A tryptophan set in a helix, with nonpolar side chains and an arginine nearby, marks this site on a DUF2384 domain-containing protein from Pseudomonadota. The binder is a nanobody, numbered sequentially along its chain rather than by an antibody scheme.

Target: MNYKRIFLAGPLERIRMVKEGLPAAQAKQIIADLDMPINTAGWLVHVPVSTFNRKVKNSEVLAPDVSERFLGLAKLIGQVQAMVEESGNPEGFNAKLWTARWLNEPLPAFGGAAPVELMDTMEGQALVSTTLARMQSGAYA

Starting nanobody: EVQLVESGGGLVQAGESLRLSCAASGSSFSIFYGGWYRQPPGKQREGVAAILLGGGTDYAESVKGRFAISKANAKNTVYLQMNSLRPEDTAVYYCKVWISNDFYWGQGTQVTVSS

The predicted pose of the binder on its target:
Amino acid sequence: MNYKRIFLAGPLERIRMVKEGLPAAQAKQIIADLDMPINTAGWLVHVPVSTFNRKVKNSEVLAPDVSERFLGLAKLIGQVQAMVEESGNPEGFNAKLWTARWLNEPLPAFGGAAPVELMDTMEGQALVSTTLARMQSGAYA
Amino acid sequence: EVQLVESGGGLVQAGESLRLSCAASGSSFSIFYGGWYRQPPGKQREGVAAILLGGGTDYAESVKGRFAISKANAKNTVYLQMNSLRPEDTAVYYCKVWISNDFYWGQGTQVTVSS
Repeated sequence: MNYKRIFLAGPLERIRMVKEGLPAAQAKQIIADLDMPINTAGWLVHVPVSTFNRKVKNSEVLAPDVSERFLGLAKLIGQVQAMVEESGNPEGFNAKLWTARWLNEPLPAFGGAAPVELMDTMEGQALVSTTLARMQSGAYA
Repeated sequence: EVQLVESGGGLVQAGESLRLSCAASGSSFSIFYGGWYRQPPGKQREGVAAILLGGGTDYAESVKGRFAISKANAKNTVYLQMNSLRPEDTAVYYCKVWISNDFYWGQGTQVTVSS
């Protein structure tokens, strides 16, 4: 999956991806790349594990609301990758692994909550993305 | 092997300053993430300040304007300048940095601020 391309896509292209539905196999890959426990993933996207596994087996797409939550995770990985490439020193950096670990790091900006706790809503995903961008640019609020 | 050594802690009076250092031993690295955390007596560990590769920073509301995180990549070191210290800042302070493929924690340094 090309996470950086998803991050850099225009908003209309991302809306189209949501409406078409994310293939369940790609969502499984996002979970694996983030080293995310299946119970955490189930909580985050509100899909029973058995339903998810059936959709993977049958090559089905996910409902738009579930697809949007997963695309938000994919977009965040792509954001991290783009940030490191813009810094000019990406060699050896694993954006998937960094994002996987950082999602569980309590942040002062979130009152001590970890970013993963906010990723189950679209407002929360936007806050996480904006906070990460602010921290990279050196711009204060 | 990477080891993190915190230094600069101690006992100070309210209103004084301290500068904490967190130096990585071993291979040089670019700091993709550096953070300071603290654990006040009888409380859970909490985030204090963070700095990313690009130099952008984030702070707990309780320390904004008083504390400053910085880094020196050439020295493999992350710093926390703590000004206008208060008794509420009393805690064990821990650094955390990203190196290669994981986060590493320092062992902790005690900061005690008396009235």

All structures and binding outcomes here are computed, not measured. At the start, the nanobody's CDR1 lies against target Val84, Phe93, Trp98 and Trp102. CDR2 meets target Arg134 and Met135, and CDR3 forms salt bridges with target Arg101 and Glu105. Every substitution is made in the baseline, the best nanobody so far.

Phenylalanine in place of Leu52 and glutamine in place of Thr57, both in CDR2, are expected to weaken binding. Leu52 rests on target Trp98 and Met135, and the Thr57 backbone hydrogen-bonds to target Arg134. The variant cannot be placed reliably, so its contacts offer no explanation.

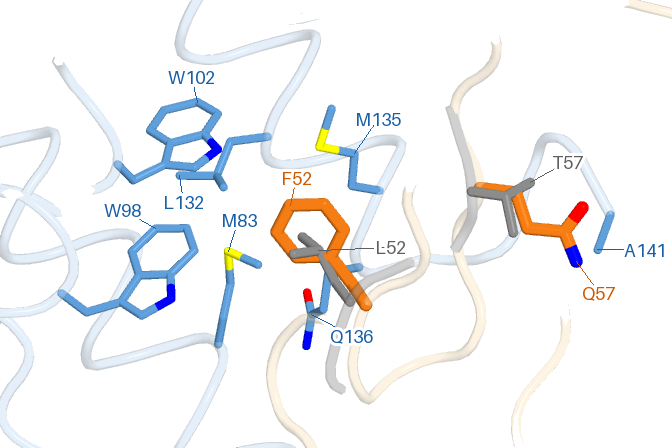
Phenylalanine in place of Leu52 and glutamine in place of Thr57 near target Trp98 and Met135, with old side chains gray, new ones orange and target residues blue. Dashes in these pictures mark polar contacts in a single prediction; the text counts only contacts that most of the models share.

Histidine in place of Thr57 alone is a predicted step backward from the baseline. No trustworthy pose shows what becomes of the backbone bond to target Arg134, but a bulky ring may suit this part of the loop poorly.

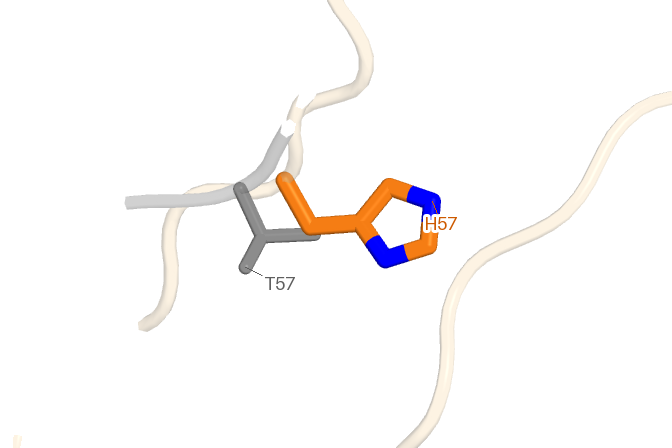
Histidine in place of Thr57, with no target residue close enough to draw.

With arginine in place of Ala50 and aspartate in place of Tyr59, the modelled nanobody holds the target far more loosely. In CDR2, Ala50 grazes target Met135, and Tyr59 grazes target Pro108 and Ala109. The new pose is uncertain, though charges beside these nonpolar residues could be costly.

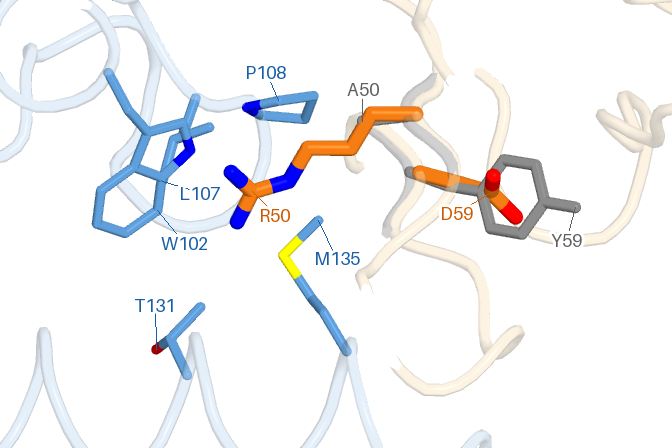
Arginine in place of Ala50 and aspartate in place of Tyr59, laid onto the baseline pose beside target Trp102, Pro108 and Met135.

Threonine in place of Leu53, in CDR2, is expected to leave binding about as it is. The shorter side chain only brushes target Ser87, where leucine fits closely. Changes elsewhere may cancel: binder Ser30 loses its hydrogen bond to target Asn89, while binder Asn101 gains one to target Gly92. The starting design remains the baseline.

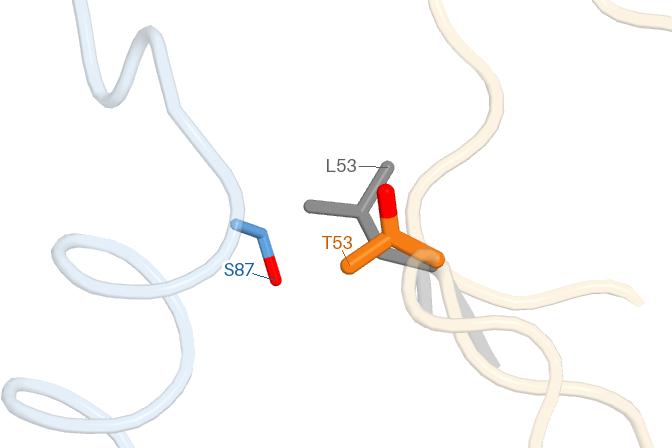
Threonine in place of Leu53, beside target Ser87.

Alanine in place of Thr57 is an improvement in predicted binding and is carried forward. The backbone bond to target Arg134 gives way to light contact with target Arg134, Met135 and Ala139. These contacts do not explain the gain, though removing a branched side chain may let the loop settle more easily.

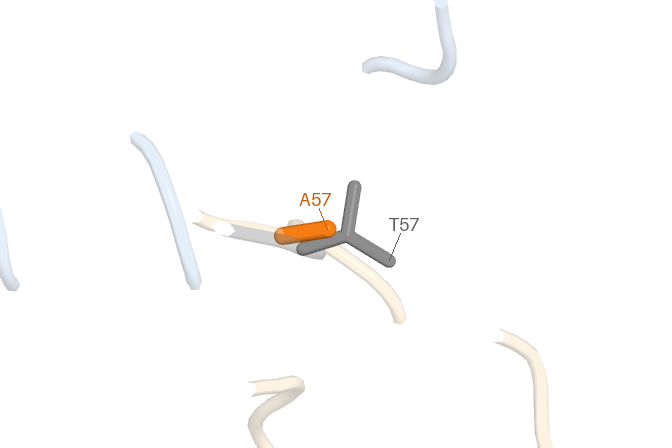
Alanine in place of Thr57, with no target residue within drawing distance.

With lysine in place of Leu53 and valine in place of Asp58, the nanobody is predicted to hold on far more tightly, and both CDR2 substitutions join the baseline. Lysine keeps the contact with target Ser87. Valine gives up a salt bridge to target Arg134 and a hydrogen bond to target Ala109, but nestles against both and against target Met135. Binder Leu52 also gains a backbone bond to that methionine. A nonpolar side chain plausibly suits this patch, although neither substitution can be credited separately.

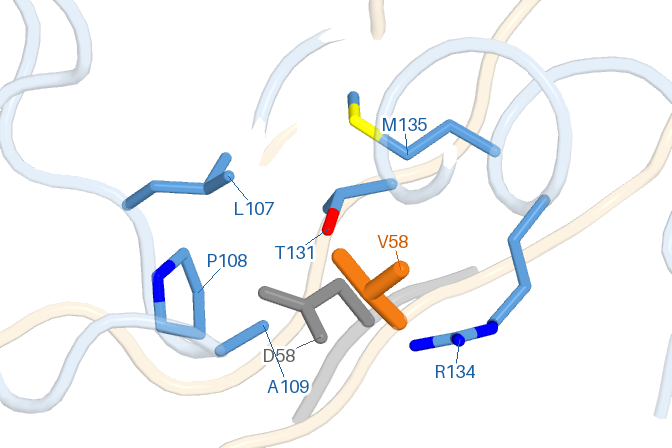
Valine in place of Asp58, among target Ala109, Arg134 and Met135.

Alanine in place of Ser30, serine in place of Ala50 and asparagine in place of Ala57 are expected to weaken binding greatly. Position 30, in CDR1, has no lasting contact either way, and position 50 still skims target Met135. In the current baseline, Ala57 bonds backbone to backbone with target Arg134. Asparagine loses that link, and binder Leu52 loses its bond to target Met135, suggesting a displaced CDR2.

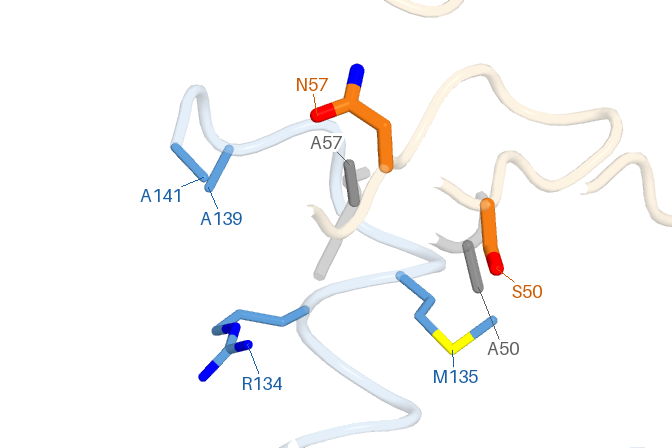
Asparagine in place of Ala57 and serine in place of Ala50, near target Arg134, Met135 and Ala139.

Phenylalanine in place of both Tyr33 and Leu52, with methionine in place of Gly54, is a large step backward in computed binding. Tyr33, in CDR1, lies against target Trp98, Trp102 and Met135, while Leu52 and the Gly54 backbone in CDR2 both engage target Gln136. Without a dependable pose, the loss cannot be traced to any one change.

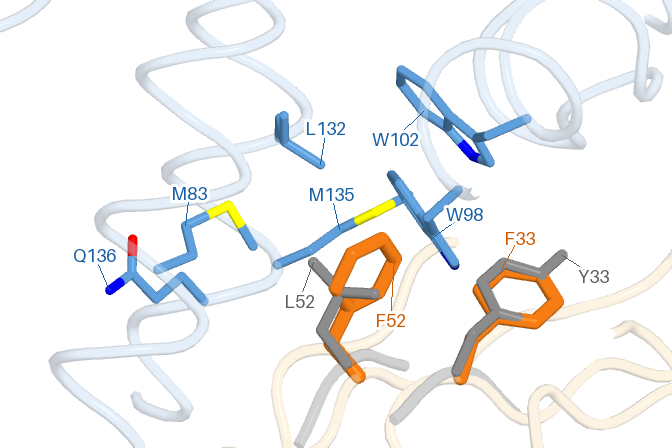
Phenylalanine in place of Leu52 and of Tyr33, near target Trp98, Trp102 and Met135.

With threonine in place of Gly54 and serine in place of Ala57, the predicted grip is looser than the baseline's. Threonine hydrogen-bonds to the backbone of target Met135 and Gln136, but serine loses the bond to target Arg134. Binder Leu52 also loses its contact with target Trp98 and its bond to target Met135. The new bonds apparently do not repay the disturbance.

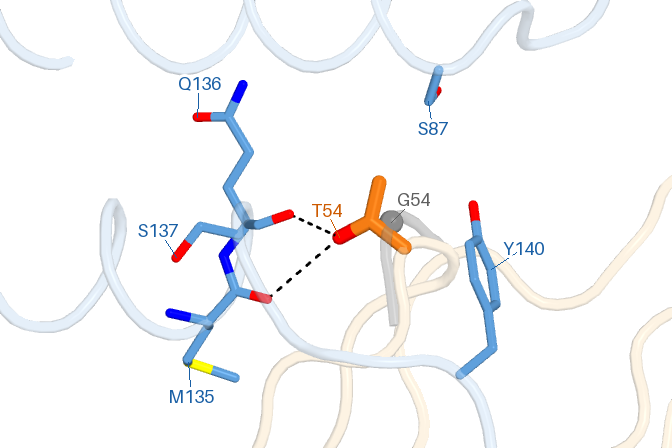
Threonine in place of Gly54, near target Met135, Gln136 and Ser137.

Phenylalanine in place of Leu52, on its own, is expected to weaken binding sharply. The ring still meets target Trp98 and Met135 and reaches target Met83, but binder residues 52, 54 and 55 lose their backbone bonds to target Met135 and Gln136. The extra bulk probably pries the loop away.

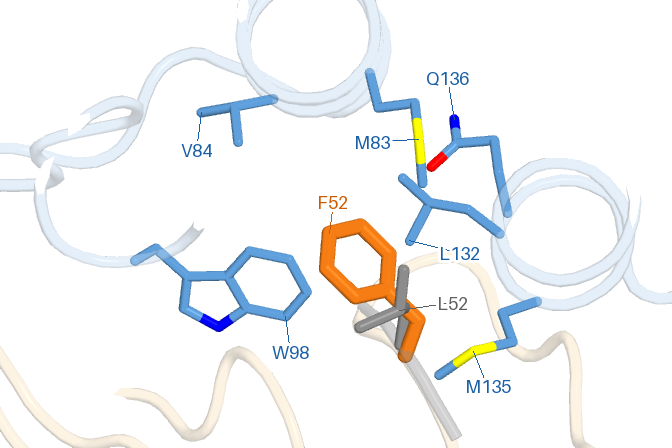
Phenylalanine in place of Leu52, among target Met83, Trp98, Met135 and Gln136.

Valine in place of the binder's own Trp98, in CDR3, is a large predicted setback. The indole spreads across target Leu97, Trp98 and Arg101. The variant has no convincing pose, but valine is presumably too small to cover that surface.

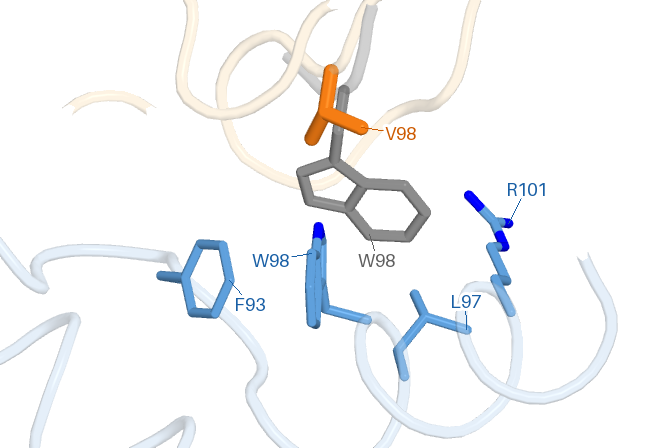
Valine in place of binder Trp98, facing target Phe93, Leu97, Trp98 and Arg101.

With tryptophan in place of Phe32, glycine in place of Ala57 and phenylalanine in place of Tyr59, the modelled nanobody holds on more tightly and becomes the baseline. In CDR1, Trp32 keeps the contacts with target Val84, Phe93 and Trp98 and extends to target Met83 and Gln136. Gly57 retains the backbone bond to target Arg134, and Phe59 stays at the margin. The wider ring is the likeliest contributor, though this variant does not isolate it.

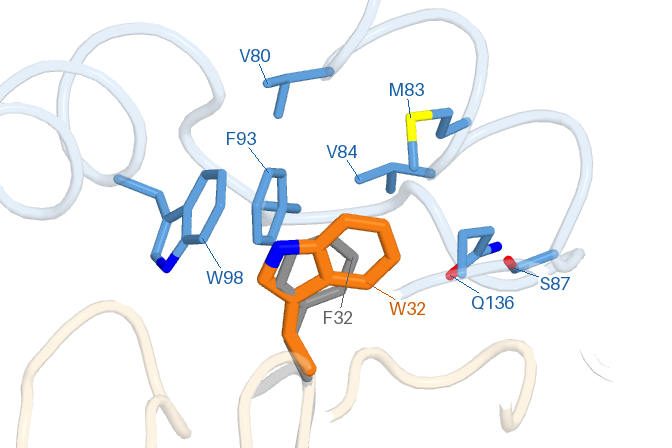
Tryptophan in place of Phe32, among target Met83, Val84, Phe93, Trp98 and Gln136.

Tyrosine in place of Trp32 and serine in place of Leu52 are expected to make binding much weaker. Tyrosine reaches only target Val84 and Phe93. Serine hydrogen-bonds to target Met135 and Gln136 but leaves target Trp98 and Leu132, and binder Gly55 and Gly57 lose their backbone bonds. Polar contacts seem a poor exchange for nonpolar burial here.

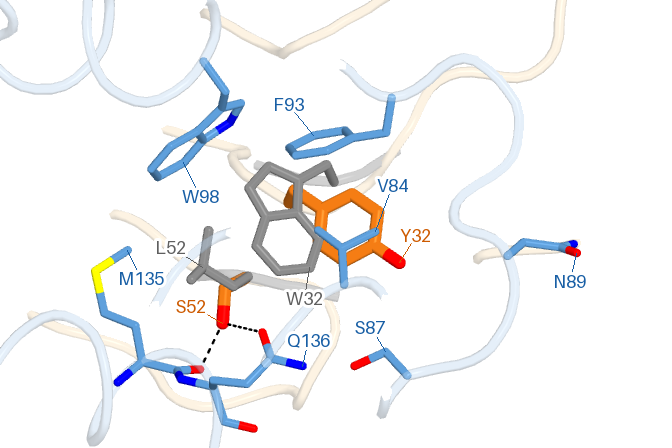
Tyrosine in place of Trp32 and serine in place of Leu52, near target Val84, Phe93, Met135 and Gln136.

Phenylalanine in place of Trp32 is a step back from the baseline in predicted binding. The smaller ring keeps target Val84, Phe93 and Trp98 but loses target Met83 and Gln136. This reversal isolates position 32 and supports the inference that the indole's reach matters.

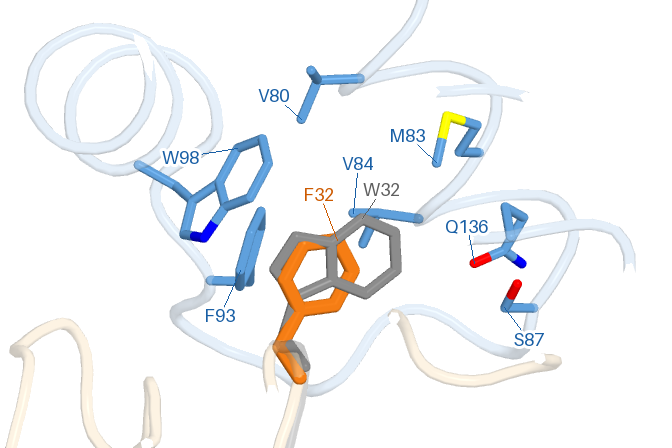
Phenylalanine in place of Trp32, near target Met83, Val84, Phe93 and Gln136.

With serine in place of Lys53, the nanobody is predicted to hold the target more loosely. Contact with target Ser87 is exchanged for a hydrogen bond to target Gln136, and binder Asn101 loses its bonds to the backbone of target Gly92 and Asn94. That loss in CDR3 suggests a shift in how the nanobody sits.

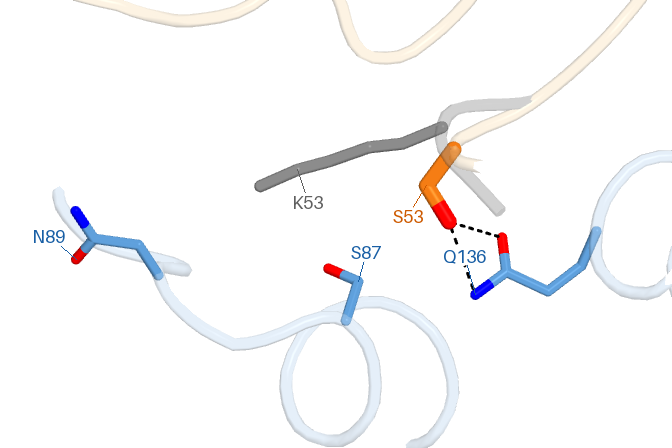
Serine in place of Lys53, near target Ser87, Asn89 and Gln136.

The best design carries Trp32, Lys53, Gly57, Val58 and Phe59. Its interface is modelled with confidence, and it is predicted to bind far better than the start.

Final nanobody: EVQLVESGGGLVQAGESLRLSCAASGSSFSIWYGGWYRQPPGKQREGVAAILKGGGGVFAESVKGRFAISKANAKNTVYLQMNSLRPEDTAVYYCKVWISNDFYWGQGTQVTVSS

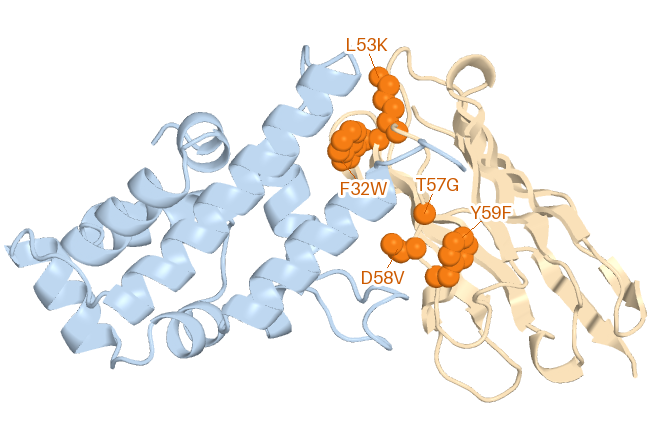
The final complex, with the target pale blue, the binder pale orange and side chains that differ from the start as orange spheres.

The predictions favor a binder that covers the nonpolar surface around target Trp98 and Met135 and lays its CDR2 backbone along target Arg134 to Gly138. On the binder, that means tryptophans at 32 and 98, leucine at 52, and glycine or alanine at 57 within a glycine-rich loop. Valine at 58 is favored together with lysine at 53. Binder Tyr33 adds aromatic contact, while binder Lys96 and Asp102 pair with target Glu105 and Arg101, although none of these three is tested alone.

The predictions disfavor smaller side chains at binder positions 32 and 98, a phenyl ring at 52, serine at 53 and bulk at 57. Less certainly, since they come in combinations, they also disfavor serine at 52, side chains at 54 and charges at 50 and 59. A new hydrogen bond appears to be worth little if it costs nonpolar contact or the close fit of the CDR2 backbone.